Scientist: The target is a DUF3052 domain-containing protein from Actinomycetes: MAATAGPDAGSRFGFAPGQEIQEFGYDTDVDEAVRSAVSDVTGTDLVDEEYSDVVDGAIIWWRDDDGDESDLTDLLVDALDNLDDAGTIVVLTPKPGRGGHVGPAVVEDAARTAGLQPTGSVAAGADWNGLRLLARGRGR

The starting binder is a nanobody: DVQLQASGGGSVQAGGSLRLSCVASQNVSDFLVLGWYRQVPGSQRERVALIFGDEARYAGSVEGRFTISRDNAKNSIYLQMNNLKPEDSAVYYCRAFVGEAYWGQGTQVTVSS

A model of the two together, with the target as the first chain:
Amino acid sequence: MAATAGPDAGSRFGFAPGQEIQEFGYDTDVDEAVRSAVSDVTGTDLVDEEYSDVVDGAIIWWRDDDGDESDLTDLLVDALDNLDDAGTIVVLTPKPGRGGHVGPAVVEDAARTAGLQPTGSVAAGADWNGLRLLARGRGR
Amino acid sequence: DVQLQASGGGSVQAGGSLRLSCVASQNVSDFLVLGWYRQVPGSQRERVALIFGDEARYAGSVEGRFTISRDNAKNSIYLQMNNLKPEDSAVYYCRAFVGEAYWGQGTQVTVSS
């Protein structure tokens, strides 16, 4: 039985009702059930990369052909520009054995360089791994 | 399906006030998130205010001037808009979410200098 994003996937990412969540790296390979689970928890639509107001969180779909660790670091810095000081970012990477797989150490290293604290893996459906990152310096 | 009827728009001079109303066809307590959005021609709809549970959240451009509220007995949400500016001119839409989003038809707000 394939694992799917459950109805509380957005809660496992650390999101809550009324929050605004920015999405980076959307493409045809994303897990639409994960996206729906986020919106089901927040009651708001995901905002795209061009959104310029304050957000409470972000989700980032990242594959190995999107760039190296330095490129991911740059994207995380960009995501932080809109992020509330207690905000959460979830980086979503394809699982081992899937096309585009990225190991968690790459994401953790990029996160620390960008000033984010990795807080652990989160379930993200059948084809993706999630790594939860917290903004530090303002809200822990 | 859920029907939302927005009203209360109109013309007002800068510095004035308006109160928007949105009546739902079912209990507003049934929705996870209720809110107001606005749109000027040629732009994306933008969030103005949300209400969920006992909490409210506002766009930075309206914080301190606008207040969202809910009246469960009337199946309504409201947007009190004070100290209006020409930049607030837009069509205002109410939105309700439970499993999917429902939108009102909009009400025009025009603020003149």
């Amino acid at each position: 039985m394939a694992a799917t994003a459950g109805p509380d996937a957005g809660s496992r990412f650390g999101f809550a009702p009324g929050q605004e969540i920015q999405e980076f790296g959307y493409d045809t390979d994303v897990d639409e059930a994960v996206r729906s689970a986020v919106s089901d928890v927040t009651g708001t639509d995901l905002v795209d990369e061009e959104y310029s107001d304050v957000v409470d969180g972000a989700i980032i779909w990242w594959r190995d052909d999107d760039g190296d660790e330095s490129d991911l670091t740059d994207l995380l810095v960009d995501a932080l520009d809109n992020l509330d000081d207690a905000g959460t970012i979830v980086v979503l990477t394809p699982k081992p054995g899937r096309g585009g797989h990225v190991g968690p150490a790459v994401v953790e290293d990029a996160a620390r360089t960008a000033g984010l604290q990795p807080t652990g893996s989160v379930a993200a459906g059948a084809d993706w791994n999630g790594l939860r990152l917290l903004a530090r310096g303002r809200g822990r | 399906d859920v029907q939302l009827q927005a009203s209360g728009g109109g013309s007002v001079q800068a510095g004035g006030s308006l109160r928007l109303s949105c009546v739902a066809s079912q209990n507003v307590s049934d929705f996870l998130v209720l809110g107001w959005y606005r749109q000027v021609p040629g732009s994306q709809r933008e969030r103005v205010a949300l209400i969920f549970g006992d909490e409210a959240r506002y766009a930075g451009s309206v914080e301190g001037r606008f207040t969202i509220s809910r009246d469960n007995a009337k199946n309504s949400i409201y947007l009190q808009m004070n100290n209006l500016k020409p930049e607030d001119s837009a069509v205002y839409y109410c939105r309700a979410f439970v499993g999917e989003a429902y939108w009102g038809q909009g009400t025009q707000v025009t603020v003149s200098s």

With each chain numbered sequentially, how does it sit?

Colleague: Structures and outcomes here are all computed predictions, not measurements. The binder's L32, L50 and F52 cover the target's P17–G18 loop, while V33 and F97 lie against target G43, with F97 also reaching D40. Binder arginines R47, R57 and R95 form salt bridges with target E20, D56 and D45, respectively.

Scientist: What does A59R do in CDR2?

Colleague: Predicted affinity increases. Alanine only grazes the target's D53, whereas arginine lies against it and forms a salt bridge, which probably explains the gain. This mutant becomes the incumbent, the design to beat.

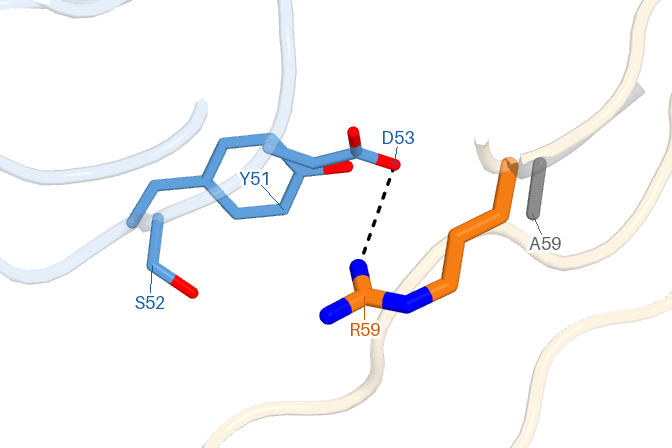
A59R near target Y51, S52 and D53, with the old side chain gray, the new one orange and target residues blue. The close-ups each come from a single predicted structure, whose polar contacts are dashed; only those that persist from model to model count as bonds in the text.

Scientist: And V33S/R95Y, in CDR1 and CDR3?

Colleague: It ranks far worse, with no reliable placement. V33 rested on target G43, and R95 hydrogen-bonded to that glycine's backbone and paired with D45. Serine offers less nonpolar surface and tyrosine has no charge, so either could be responsible.

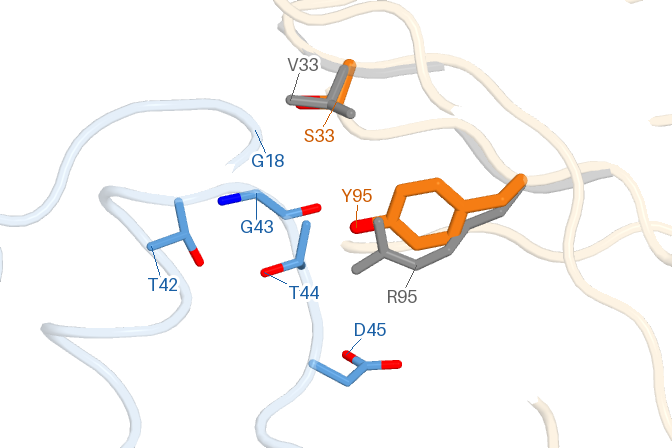
V33S/R95Y laid onto the earlier pose, near target G18, G43 and D45.

Scientist: What about F97Q in CDR3?

Colleague: The modelled interaction gets much weaker, and the pose is uncertain. The phenylalanine ring covered target D40 and G43, and in this setting a flexible, polar glutamine apparently cannot take over.

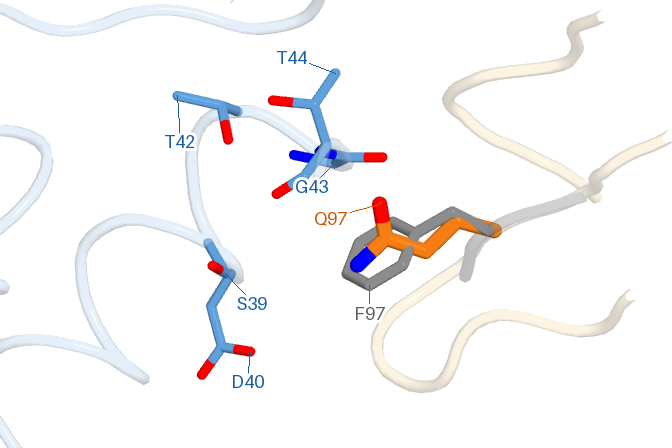
F97Q laid onto the earlier pose, near target D40 and G43.

Scientist: How does R57I/R59S fare?

Colleague: It comes out far behind in the prediction, without a dependable pose. Neither new CDR2 side chain can keep the salt bridges to target D56 and D53. Lost charge pairing is the likely cause, though the two effects cannot be separated.

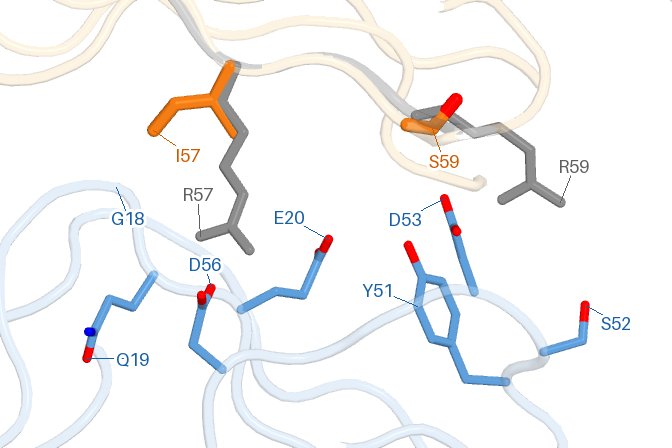
R57I/R59S laid onto the earlier pose, near target D53 and D56.

Scientist: And R59Q/G99A?

Colleague: Predicted affinity decreases sharply, and the binder has no settled position. Glutamine lacks arginine's charge for target D53. In CDR3, G99 only brushed target D40, but alanine could restrict the loop's backbone, so either replacement may matter.

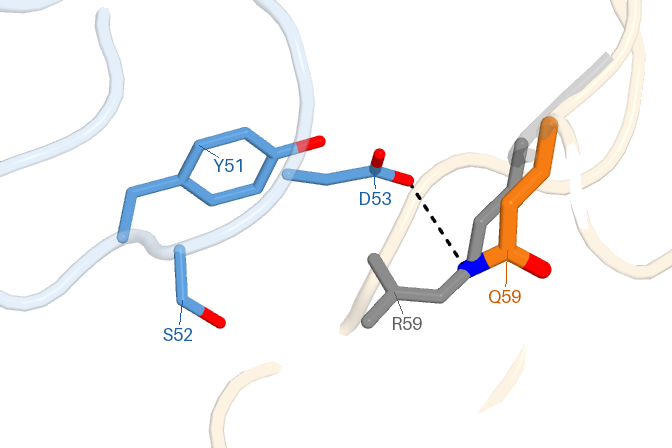
R59Q near target Y51, S52 and D53.

Scientist: What happens with R57P?

Colleague: That ranks far worse, and no convincing complex emerges. Proline gives up the salt bridge to target D56 and may also distort CDR2.

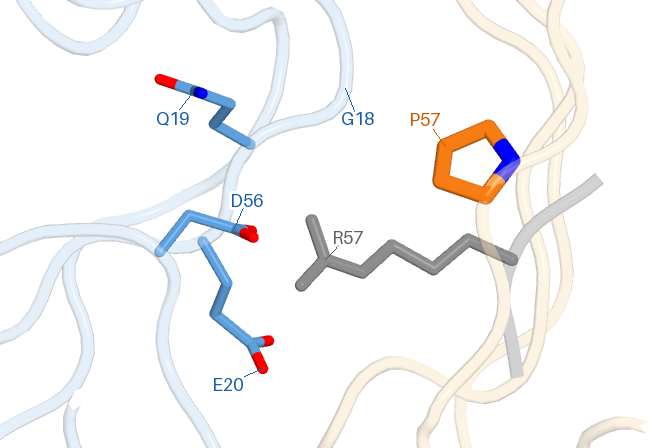
R57P near target G18, E20 and D56.

Scientist: How about R57D/R59A?

Colleague: The modelled interaction is far weaker, with the placement in doubt. Alanine surrenders the bridge to target D53, and aspartate would set a negative charge beside target D56. Since the starting design already had A59, I suspect repulsion at 57 contributes.

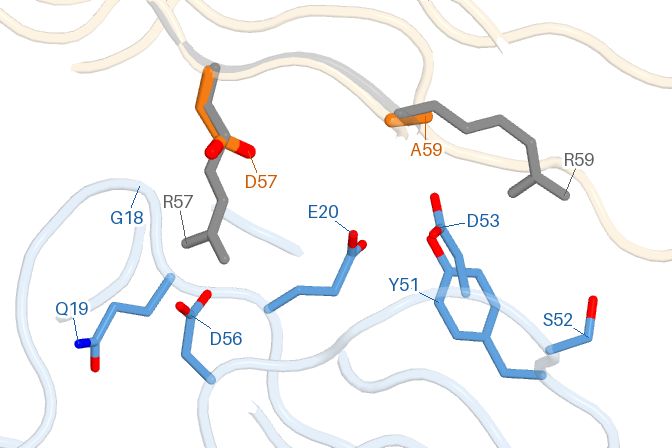
R57D/R59A laid onto the earlier pose, near target D53 and D56.

Scientist: And R57K?

Colleague: It comes out ahead in the prediction. Lysine keeps the salt bridge to target D56 and adds a hydrogen bond to the backbone of target G18. Its compact charged tip may suit that spot better. The incumbent now carries R57K/A59R.

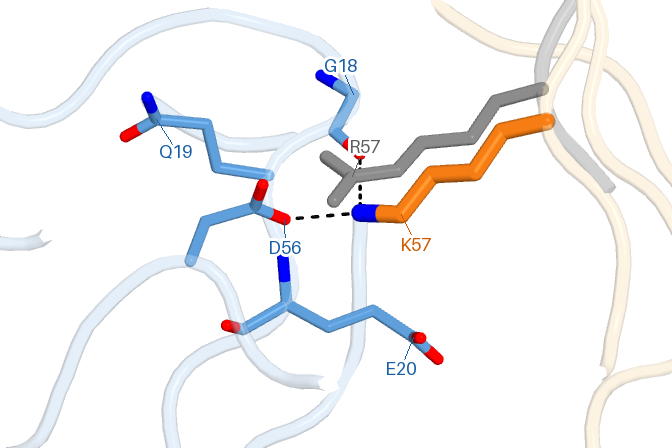
R57K near target G18 and D56.

Scientist: What does R95H/F97Q do?

Colleague: Predicted affinity increases, and the pose shifts. H95 rests against target G43, giving up arginine's hydrogen bond there and its bridge to D45. Q97 leaves target D40 and G43 to lie against P17 and hydrogen-bond to the V41 backbone.

Elsewhere, binder V33 moves from target G43 to P17 and G18, and framework Y37 meets target T44. Binder F52 loses target G18, and R47 loses a bridge it had to target D53. F97Q alone ranked far worse in the earlier background, so glutamine seems to depend on its neighbours, perhaps needing the smaller residue at 95. Both replacements join the incumbent.

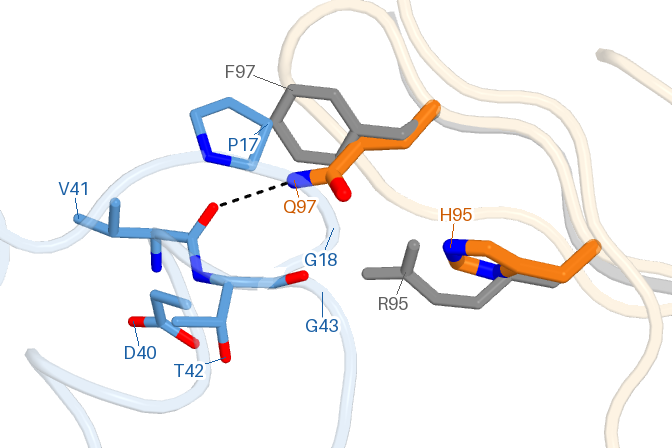
R95H/F97Q, with the old binder laid onto the new pose, near target P17, V41 and G43.

Scientist: What about A101N in CDR3?

Colleague: This mutant ranks far worse. Both side chains sit against target G43, so the contacts don't explain the drop. A larger, polar group may simply be awkward so close to the target's backbone.

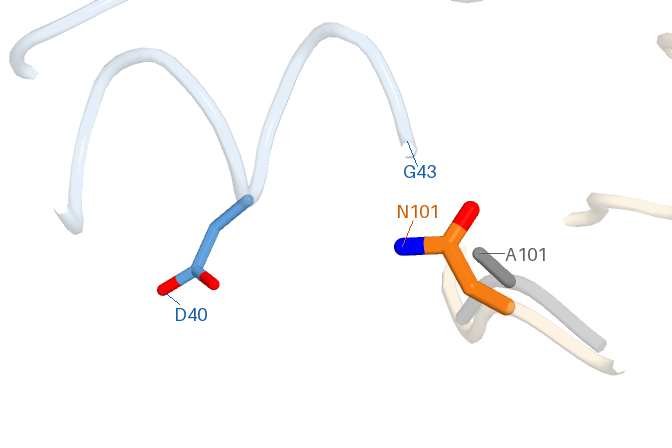
A101N near target D40 and G43.

Scientist: And K57D?

Colleague: Predicted affinity decreases steeply, leaving no trustworthy pose. The lysine that paired with target D56 becomes a like charge. With this replacement on its own, the case for a positive residue at 57 is firmer.

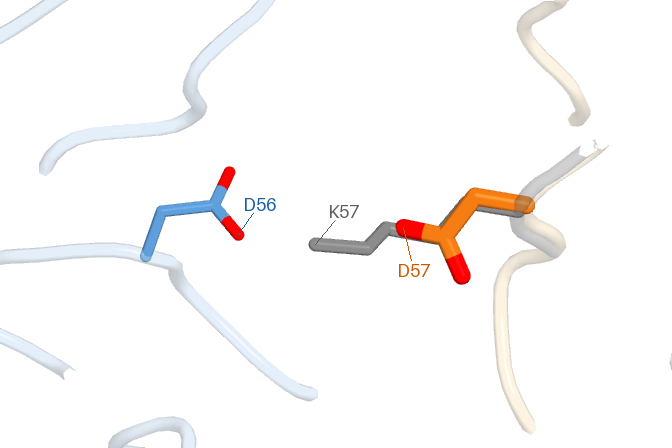
K57D laid onto the earlier pose, near target D56.

Scientist: How does H95I compare?

Colleague: It falls far behind in the prediction, and its placement is unreliable. Histidine lay against target G43. Branched, nonpolar isoleucine may fit poorly where that flat, polar ring sat.

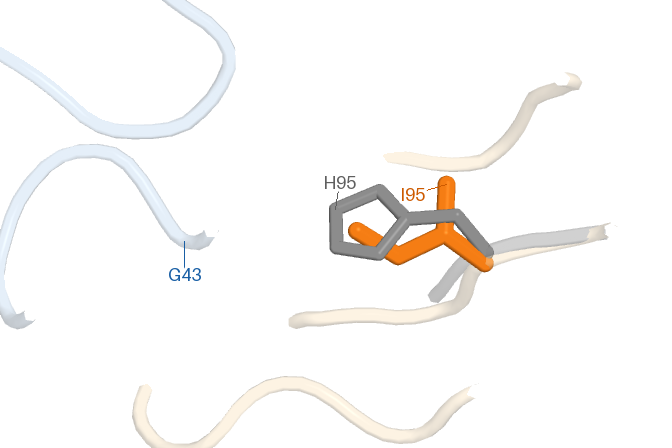
H95I laid onto the earlier pose, near target G43.

Scientist: What about F52M in CDR2?

Colleague: The modelled interaction gets stronger, and methionine is carried forward in the incumbent. Old and new side chains both just skim target P17, so the contacts offer no explanation.

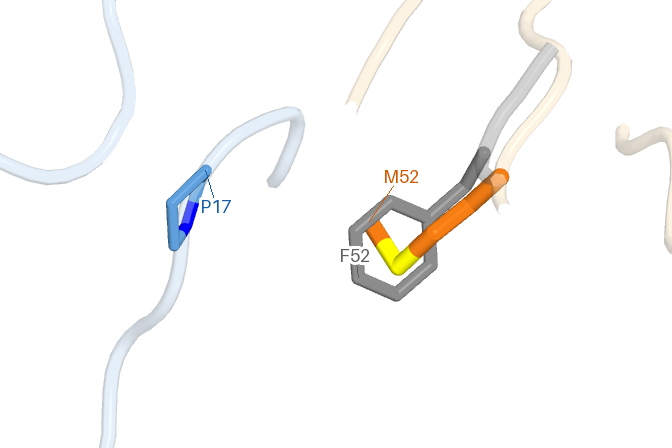
F52M near target P17.

Scientist: And R59L/Q97E?

Colleague: It ranks far worse, with no well-defined pose. In the incumbent, R59 pairs with target D53 and hydrogen-bonds to Y51, and leucine can do neither. Q97 hydrogen-bonds to the backbone at target G18 and V41, while glutamate has a similar shape but cannot donate to backbone carbonyls. Either loss could account for it.

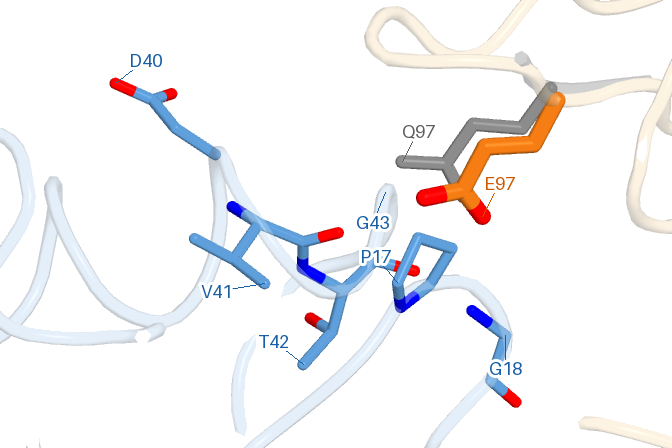
Q97E laid onto the earlier pose, near target P17, G18 and V41.

Scientist: What does L32E/R59Y give?

Colleague: A much weaker modelled interaction and an uncertain placement. L32 in CDR1 had only a glancing contact with target P17, but glutamate brings negative charge toward an acidic target. Tyrosine cannot keep the salt bridge to target D53. Neither is tested alone.

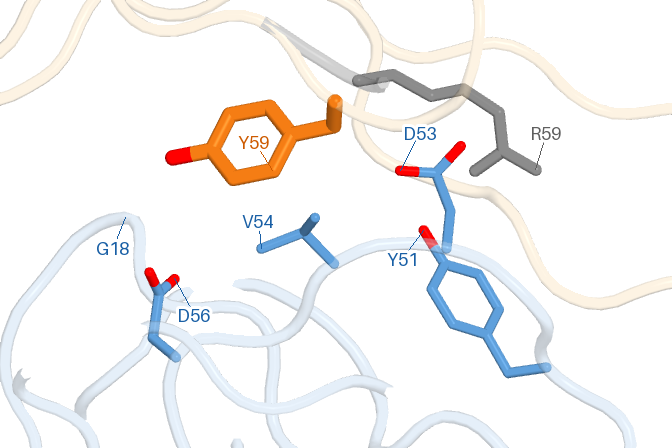
R59Y laid onto the earlier pose, near target Y51 and D53.

Scientist: And R59K?

Colleague: Predicted affinity decreases. Lysine keeps the salt bridge to target D53 but loses the close packing there and the hydrogen bond to Y51. Binder S61 also loses its backbone hydrogen bond to D53. Arginine's broad, hydrogen-bonding head seems to supply more than charge, so it stays.

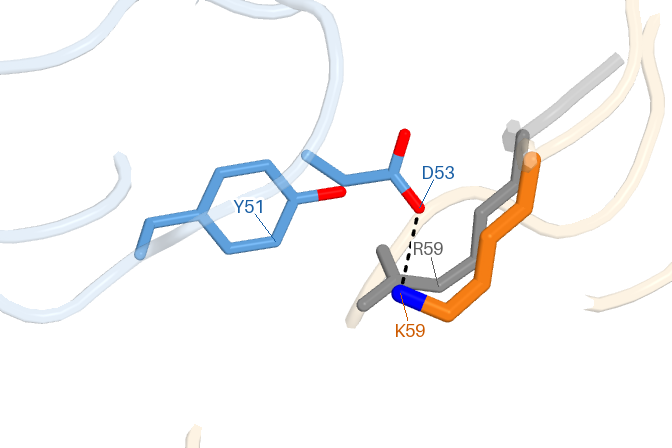
R59K near target Y51 and D53.

Scientist: Which design is best overall?

Colleague: The one carrying F52M/R57K/A59R/R95H/F97Q, which ranks far better than the start and has a confidently predicted interface: DVQLQASGGGSVQAGGSLRLSCVASQNVSDFLVLGWYRQVPGSQRERVALIMGDEAKYRGSVEGRFTISRDNAKNSIYLQMNNLKPEDSAVYYCHAQVGEAYWGQGTQVTVSS

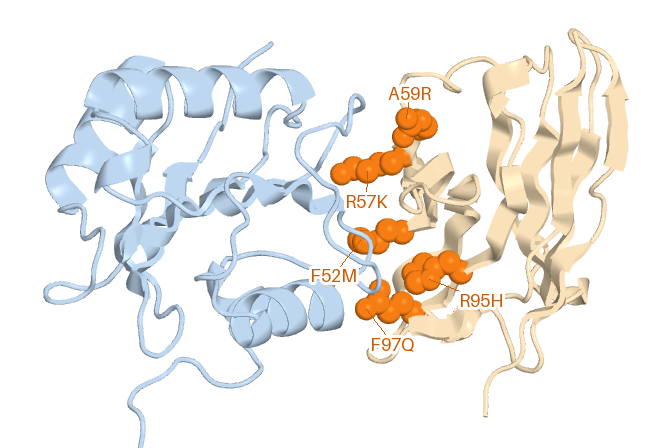
The final complex, with the target pale blue, the binder pale orange and side chains that differ from the start as orange spheres.

Scientist: So what does this target want from a binder?

Colleague: The predictions favor positive charge facing its acidic loop: arginine at binder 59 for target D53 and Y51, and lysine at 57 for target D56. Framework R47 also pairs with D56 and contacts target G18 and E20.

At the target's P17–G18 loop, the favored design places nonpolar V33 and L50, with methionine nearby at 52. Its Q97, adopted together with H95, hydrogen-bonds to the backbone at target G18 and V41, and small A101 sits against target G43. The framework contributes too, though no replacements probe it: Y37 and W103 meet target T44, Q44 reaches target V47 and D48, E46 meets target Y51, and the backbone of G60 and S61 bonds to target D53.

The predictions argue against neutral or acidic residues at 57, giving up arginine at 59, asparagine at 101, isoleucine at 95, and introducing glutamine at 97 without its accompanying histidine.